A binder at this site must satisfy mixed chemistry: a helix where charged and greasy side chains sit together, and a strand whose backbone offers hydrogen bonds. The target is a bacterial SDR family NAD(P)-dependent oxidoreductase, possibly just one domain of it, and the binder is a 91-residue miniprotein. All structures and binding outcomes here are computed, not measured.

Target: MTDFQGRTILVTGGSGGIGGATVRHLRAVNADVIAAGRSREALDAIAKETGCRTVVFDLASEEEIRTALQDVDLWGVVNCGGFGGE

Starting binder: MTKKERKKLKKNILIKALKAMAKTGLMFAIDLSDDDIIRVFIYDEDGEIIAEIALPVDEEYELLTDEDYIKLFKKAVKEGYDGPAEVISDN

This is the structural model for those sequences.
Amino acid sequence: MTDFQGRTILVTGGSGGIGGATVRHLRAVNADVIAAGRSREALDAIAKETGCRTVVFDLASEEEIRTALQDVDLWGVVNCGGFGGE
Amino acid sequence: MTKKERKKLKKNILIKALKAMAKTGLMFAIDLSDDDIIRVFIYDEDGEIIAEIALPVDEEYELLTDEDYIKLFKKAVKEGYDGPAEVISDN
Repeated sequence: MTDFQGRTILVTGGSGGIGGATVRHLRAVNADVIAAGRSREALDAIAKETGCRTVVFDLASEEEIRTALQDVDLWGVVNCGGFGGE
Repeated sequence: MTKKERKKLKKNILIKALKAMAKTGLMFAIDLSDDDIIRVFIYDEDGEIIAEIALPVDEEYELLTDEDYIKLFKKAVKEGYDGPAEVISDN
């Protein structure tokens, strides 16, 4: 399982049910995962479980996205829902 | 343009695409492995790809507005694009 090693994937909605499952699967294959969401508490729980990195930001805010990602070289993004503009 | 300038362009385009896709409420994935193209995959509720969009990393795409990106993504979903990995902004 070396295809993901050294590659960083951002998982948005990562503190929710589908997002958490996605983070777990990616961490199991040694991807470098950044889990993103609005709840620090929920993100801390998935980080404790999986060892992923975390960031709190709002996808509606371009500035928060830019700040959160300014020093990160992403290989991919997966959005697991929960950020749409209802 | 330099590699540094290209990386900055790519990040600016990525941020706009993320913001626009979040407004759609759809599941999506973005492949950033290519320095020259950002590939966006849009999925239905069953996990099937219903659209694939190639966004060139260039100044023209950096200048597109949020509304431009929303229209582009909605059109791709409506038409069910799965053709060659080419720029589709002209549609």

The binder's first helix lies against target residues from Leu59 to Val72, while its first strand and the following loop run alongside target Trp75 to Asn79. Each mutant is compared with the parent, the best design so far. Changed residues are always the binder's, and the residues they touch are the target's.

## Mutant 1

Q: Phenylalanines go in place of Lys7 and Leu14, lysine in place of Leu32 and asparagine in place of Ser33. Lys7 grazes Asp73, and Leu14 grazes Leu74 and Val77. Leu32 packs against Leu74, Trp75 and Gly76, and Ser33 against Trp75. Is binding predicted to strengthen or weaken?

A: To weaken greatly. No reliable complex emerges. Putting a charge on Leu32's greasy patch is a plausible cause, though any of the changes could contribute.

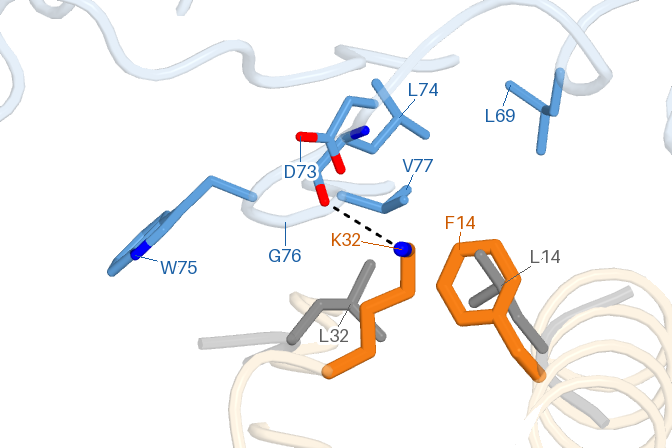
Lysine in place of Leu32 and phenylalanine in place of Leu14 near target Leu74, Trp75 and Val77, with old side chains gray, new ones orange and target residues blue. Only one of the repeated predictions is pictured each time, with dashes for its possible hydrogen bonds; a bond that most other predictions lack is treated as absent in the text.

## Mutant 2

Q: Evaluate glutamates in place of Ala22 and Lys78, proline in place of Met27 and aspartate in place of Glu59. Ala22 rests on Leu59 and Phe83, Met27 brushes Asn79, and the others lack steady contacts. Better, worse or equivalent?

A: A far worse predicted binder, with no dependable pose. Glu22 may force charge against hydrophobic groups, and proline may distort the loop leading into the strand.

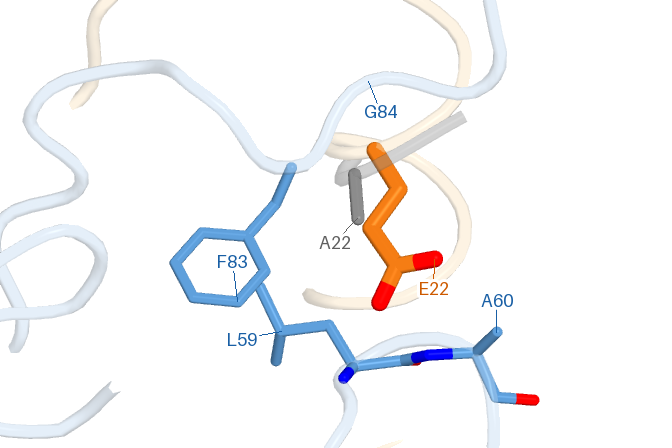
Glutamate in place of Ala22, overlaid on the parent's pose near target Leu59 and Phe83.

## Mutant 3

Q: Take valine in place of Ala22, methionine in place of Leu26, glutamine in place of Phe28 and tyrosine in place of Asp31. Ala22 meets Leu59 and Phe83, Leu26 skims Asn79, Phe28 packs and pairs backbones with Asn79, and Asp31 skims Trp75. Would this mutant lose grip?

A: Yes, its predicted grip loosens. Gln28 adds a hydrogen bond to Asn79 and Tyr31 packs against Trp75, but Val22 loses Phe83, and the binder's Ile15 loses Ile65. The lost packing may outweigh the gains.

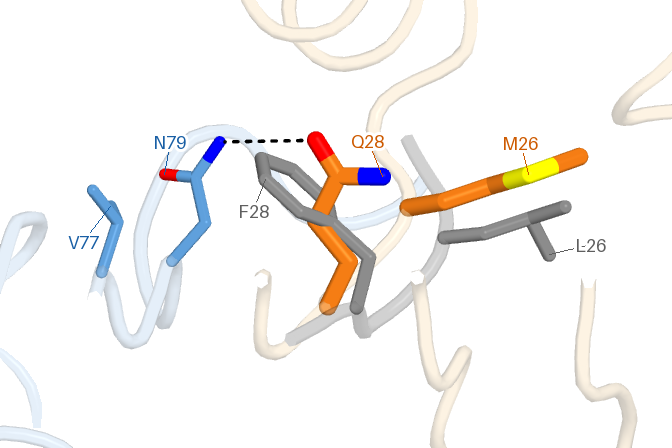
Glutamine in place of Phe28 and methionine in place of Leu26, near target Val77 and Asn79.

## Mutant 4

Q: Arginine goes in place of Lys11, alanine in place of Met27, glycine in place of Ala29 and glutamate in place of Asp31. Lys11 hydrogen-bonds to the backbone of Leu69, Gln70 and Val72; the others only brush the target's strand region. Is predicted binding stronger or weaker?

A: Weaker. Ala27 reaches Phe83, but Arg11 keeps only the Gln70 bond and approaches Arg66. Repulsion between the arginines could be responsible, as could a strand made floppier by glycine.

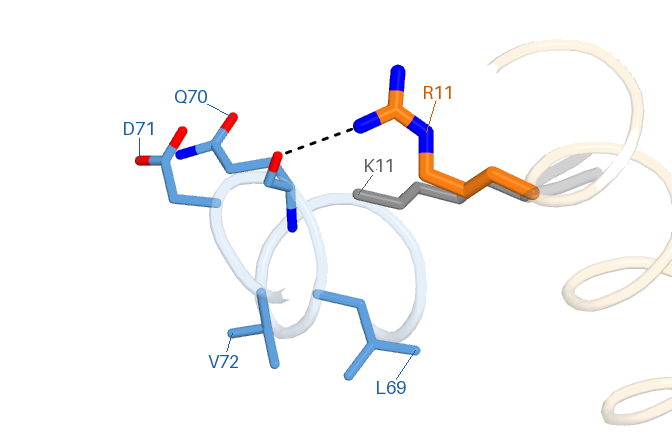
Arginine in place of Lys11, beside target Leu69, Gln70 and Val72.

## Mutant 5

Q: Evaluate methionine in place of Lys19, which lies against Glu62, and glutamine in place of Met27, which grazes Asn79. Better, worse or equivalent?

A: A better predicted binder, and the new parent. Met19 keeps Glu62 and adds Ile65, although the binder's Ile15 slips off Glu62. Gln27 still only grazes Asn79. A flexible, uncharged chain reaching Ile65 is the likelier explanation, but neither change is tested alone.

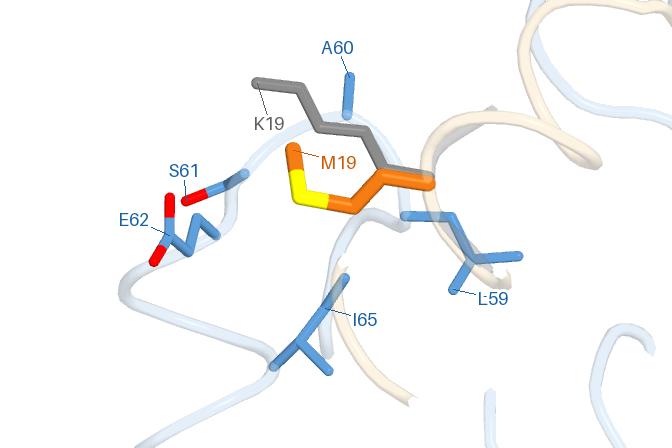
Methionine in place of Lys19, near target Glu62 and Ile65.

## Mutant 6

Q: Take glutamates in place of Lys3 and Lys4, leucine in place of Lys11 and asparagine in place of Gly83. Only Lys11 has steady contacts, bonding to the backbone of Leu69 and Gln70. Would this mutant lose grip?

A: No, its predicted grip tightens, and all these changes carry forward. Leu11 packs against Leu69 and Gln70. The binder's Ile15 regains Glu62 and its Met19 reaches Ala60, while its Lys7 loses a salt bridge to Asp73. Hydrophobic burial may be worth more here than exposed polar bonds, though the distant changes could also help.

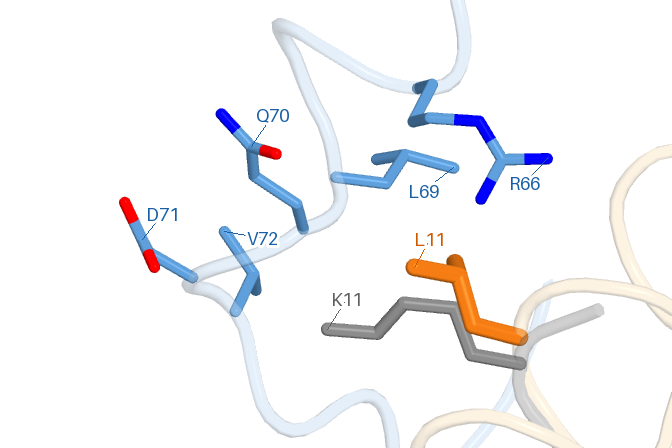
Leucine in place of Lys11, beside target Leu69 and Gln70.

## Mutant 7

Q: Leucine goes in place of Ile15, which packs against Glu62, Ile65 and Arg66, and lysine in place of Ala22, which touches Leu59. Is binding predicted to strengthen or weaken?

A: To weaken sharply. Leu15 loses Glu62, Lys22 trades Leu59 for Phe57, and the binder's Met19 leaves Ala60. Altered shape at 15 or bulk and charge at 22 may unseat the helix.

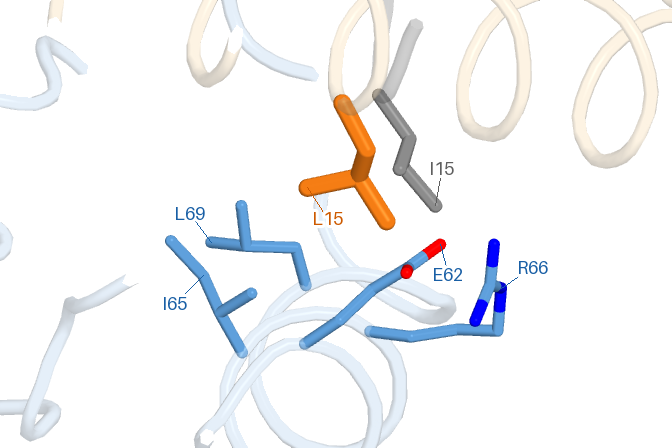
Leucine in place of Ile15, facing target Glu62, Ile65 and Arg66.

## Mutant 8

Q: Evaluate proline in place of Phe28, which packs against Asn79 and bonds to its backbone. Better, worse or equivalent?

A: A worse predicted binder. Both kinds of contact survive, so they do not explain the drop. Proline offers less surface, lacks a backbone NH and fits strands poorly, any of which might matter.

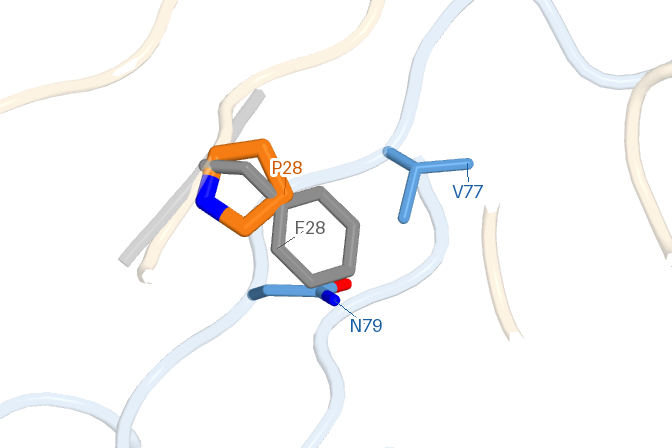
Proline in place of Phe28, near target Val77 and Asn79.

## Mutant 9

Q: Take asparagine in place of Leu11, glutamine in place of Ala22, methionine in place of Leu26 and tyrosine in place of Phe28. Leu11 covers Leu69 and Gln70, Ala22 touches Leu59, Leu26 skims Asn79 and Phe28 pairs with it. Would this mutant lose grip?

A: Yes, in the model it loosens. Asn11 holds no steady contact, while the other replacements keep their partners. The binder's Gln27 gains a bond to Asn79, but its Met19 loses Ala60. The missing leucine packing is a reasonable suspect.

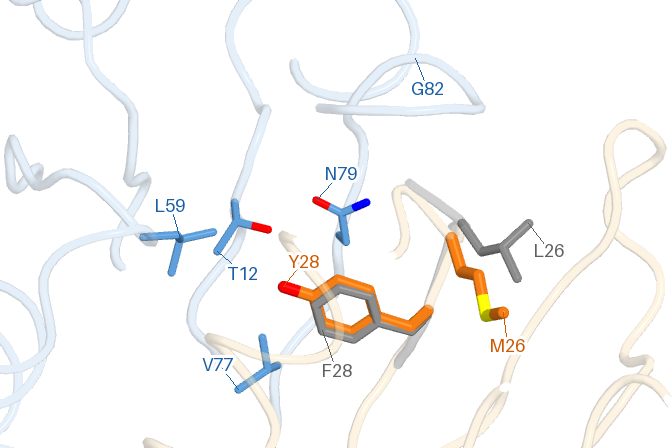
Tyrosine in place of Phe28 and methionine in place of Leu26, near target Val77, Asn79 and Gly82.

## Mutant 10

Q: Alanine goes in place of Gly25, a loop residue that lightly touches Gly82 and Phe83. Is binding predicted to strengthen or weaken?

A: Neither; predicted binding stays about the same, and glycine is kept. Ala25 makes no steady contact, suggesting that those light touches contribute little in this parent.

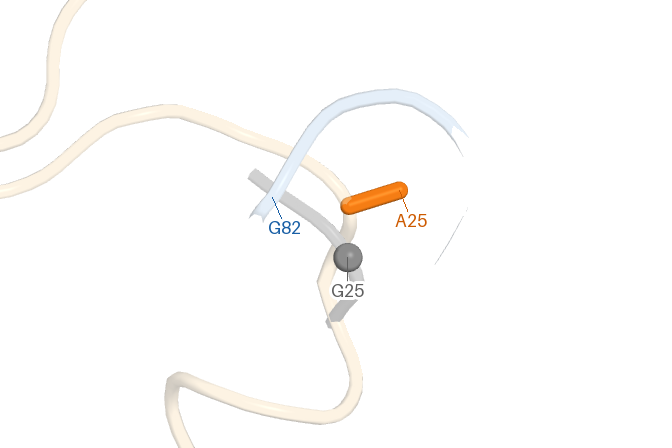
Alanine in place of Gly25, near target Gly82.

## Mutant 11

Q: Evaluate aspartate in place of Asn12, asparagine in place of Met19, glutamate in place of Gln27 and lysine in place of Glu45. Asn12 hydrogen-bonds to Arg66; Met19 covers Ala60, Glu62 and Ile65; Gln27 brushes Ile18 and Asn79; Glu45 rests on Phe83. Better, worse or equivalent?

A: Worse, by prediction. Asp12 forms a salt bridge with Arg66, Asn19 bonds to the backbone of Leu59 and Ala60, and Glu27 to that of Gly81. However, position 19 loses Ile65, Lys45 leaves Phe83, and the binder's Asp66 nears the like-charged Glu62. New polar bonds must pay for displacing water, and may not offset these costs.

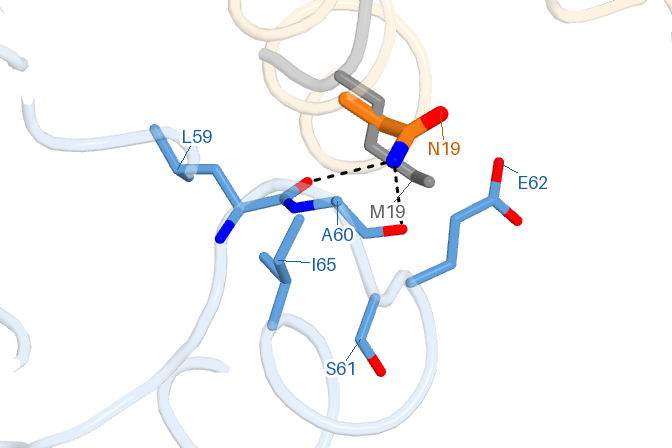
Asparagine in place of Met19, near target Leu59, Ala60, Glu62 and Ile65.

## Mutant 12

Q: Take lysine in place of Leu14, which grazes Leu74, and histidine in place of Leu26, which grazes Asn79. Would this mutant lose grip?

A: Yes, its computed grip slackens. Both replacements make only glancing contact, but the binder's Leu11 loses Leu69 and its Ile15 loses Glu62, even as its Leu18 gains Leu59. The original leucines may help position their neighbors.

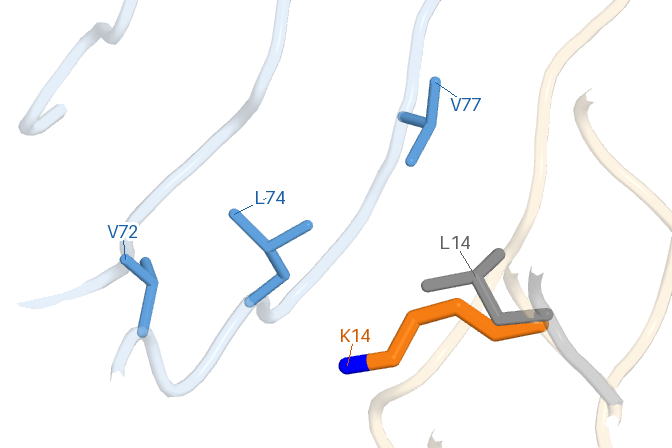
Lysine in place of Leu14, near target Val72, Leu74 and Val77.

## Mutant 13

Q: Alanine goes in place of Glu45, a loop residue lying against Phe83. Is binding predicted to strengthen or weaken?

A: Neither; the prediction hardly moves, and the parent stays. Ala45 has no steady contact, so the touch on Phe83 appears dispensable.

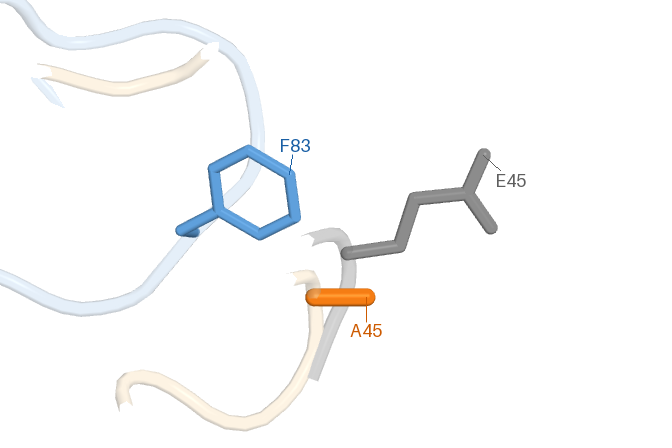
Alanine in place of Glu45, near target Phe83.

## Mutant 14

Q: Evaluate glutamate in place of Gln27, which brushes Ile18 and Asn79, and methionine in place of Leu32, which packs against Leu74, Trp75 and Gly76. Better, worse or equivalent?

A: A worse predicted binder. Met32 preserves the packing and the backbone bond to Trp75, while Glu27 loses only faint contacts. The contacts give no clear reason; methionine's flexibility or the added charge might be costly.

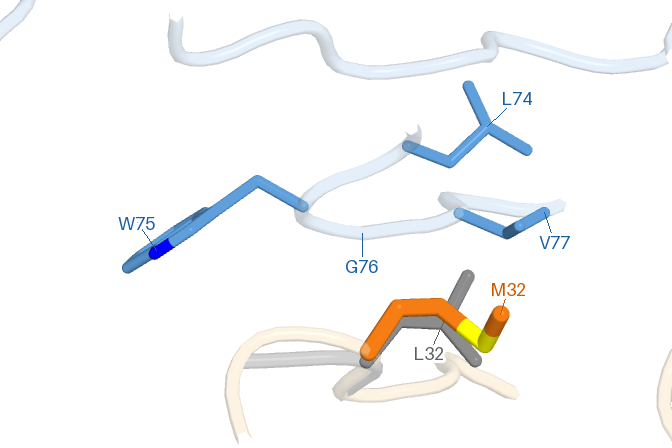
Methionine in place of Leu32, against target Leu74, Trp75 and Gly76.

## Mutant 15

Q: Take glutamine in place of Leu11, threonines in place of Ala22 and Ile30, and phenylalanine in place of Asp31. Leu11 covers Leu69 and Gln70, Ala22 touches Leu59, Ile30 packs and pairs backbones with Val77, and Asp31 skims Trp75. Would this mutant lose grip?

A: Yes, its predicted grip loosens greatly. The pose shifts: Phe31 takes over Val77, Thr30 moves to Val78, and the binder's Phe28 loses its backbone bond to Asn79. Gln11 swaps packing for bonds to the backbone of Leu69 and Val72. The strand seems to slip into a poorer register.

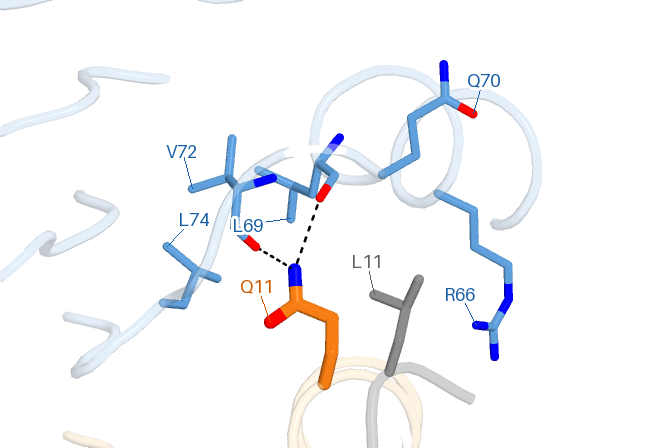
Glutamine in place of Leu11, near target Leu69, Gln70 and Val72.

## Mutant 16

Q: Phenylalanine goes in place of Ile15, lysine in place of Met19, and valines in place of Ala29 and Ile30. Ile15 and Met19 share Glu62 and Ile65, Ala29 skims Val77 and Val78, and Ile30 pairs with Val77. Is predicted binding stronger or weaker?

A: Much weaker, with no trustworthy pose. Lys19 is accommodated in the starting design, so it is unlikely to be the whole cause. A bulky ring at 15 may crowd the helices, while Val30 offers less packing surface.

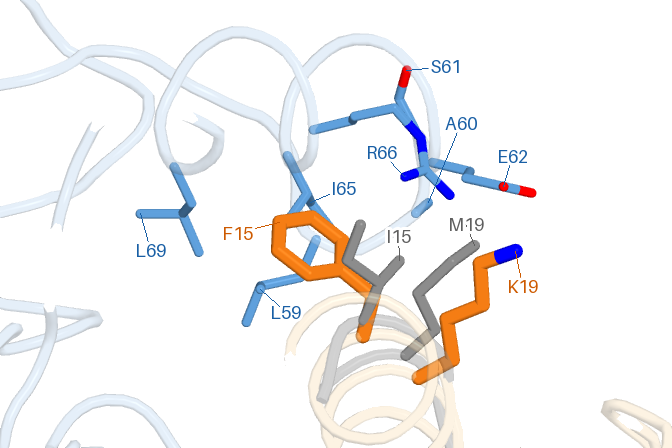
Phenylalanine in place of Ile15 and lysine in place of Met19, overlaid on the parent's pose near target Glu62, Ile65 and Arg66.

## Mutant 17

Q: Evaluate phenylalanine in place of Leu18, tyrosines in place of Phe28 and Glu45, and isoleucine in place of Leu32. Leu18 lightly touches Leu59, Ile65, Leu69 and Val77; Phe28 meets Asn79; Leu32 spans Leu74 to Gly76; Glu45 rests on Phe83. Better, worse or equivalent?

A: Far worse in the prediction, which finds no convincing complex. Leu18's hydrophobic surroundings may lack room for a ring, though the other changes cannot be excluded.

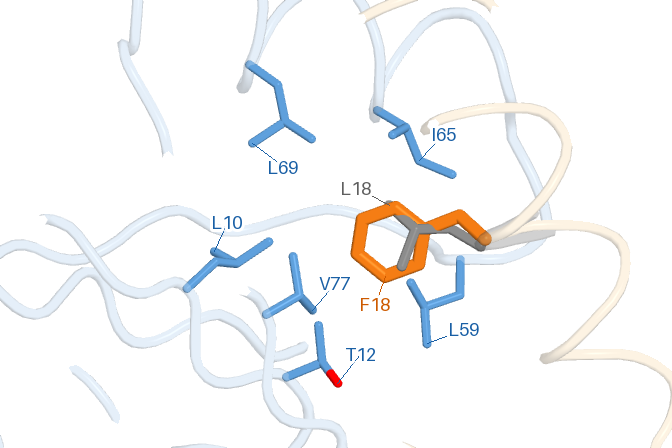
Phenylalanine in place of Leu18, among target Leu59, Ile65, Leu69 and Val77.

## Mutant 18

Q: Take isoleucine in place of Gln27, alanine in place of Phe28, valine in place of Ala29 and asparagine in place of Leu32. Gln27 and Ala29 make glancing contacts, Phe28 packs against Asn79, and Leu32 against Leu74, Trp75 and Gly76. Would this mutant lose grip?

A: Yes, its modelled grip loosens. Ala28 and Asn32 keep their backbone bonds, and Asn32 adds one to Leu74's backbone, but both lose their packing. Strand pairing probably needs side-chain cover as well.

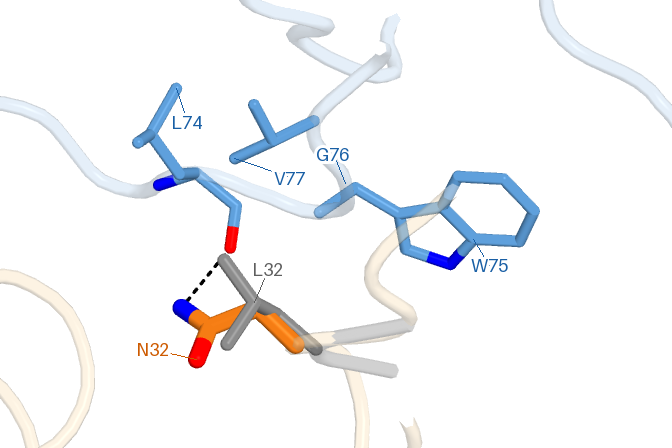
Asparagine in place of Leu32, beside target Leu74, Trp75 and Gly76.

## Mutant 19

Q: Tyrosine goes in place of Met21, a helix residue with no steady target contact. Is binding predicted to strengthen or weaken?

A: To strengthen, so the change is kept. Tyr21 has no steady contact either. Yet the binder's Leu18 now packs against Leu59, its Met19 reaches Ser61 and its Gly25 pairs backbones with Gly82, while its Ala22 leaves Leu59. The effect is presumably indirect, perhaps through packing within the binder.

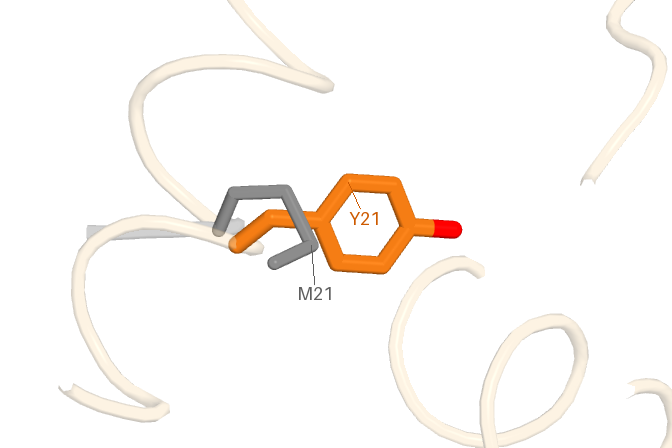
Tyrosine in place of Met21, with no target residue close enough to draw.

## What this target wants

Mutant 19 is the best design overall, predicted to bind far better than the start, with a confidently modelled interface. It carries Glu3, Glu4, Leu11, Met19, Tyr21, Gln27 and Asn83.

Final binder: MTEEERKKLKLNILIKALMAYAKTGLQFAIDLSDDDIIRVFIYDEDGEIIAEIALPVDEEYELLTDEDYIKLFKKAVKEGYDNPAEVISDN

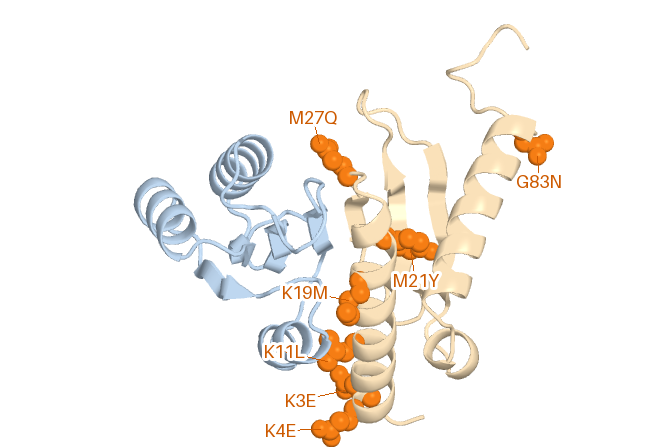
The final complex, with the target pale blue, the binder pale orange and side chains that differ from the start as orange spheres.

On the binder's helix, the predictions favor a hydrophobic face: Leu11 on target Leu69 and Gln70, Ile15 on Glu62, Ile65 and Arg66, Leu18 on Leu59, and Met19 reaching from Ala60 to Ile65. The binder's Asn12 supplies a hydrogen bond to Arg66, and its Tyr21 seems to help from behind the interface.

Along the target's strand, they favor backbone pairing covered by hydrophobic side chains: binder Phe28 with Asn79, Ile30 with Val77, and Leu32, assisted by Ser33, with Trp75. The binder's Glu45 appears replaceable by alanine.

They disfavor proline at binder position 28. More tentatively, since these changes come in groups, they disfavor anything larger than alanine at 22, aromatic rings at 15 or 18, and trading packing at 11, 19 or 32 for polar bonds.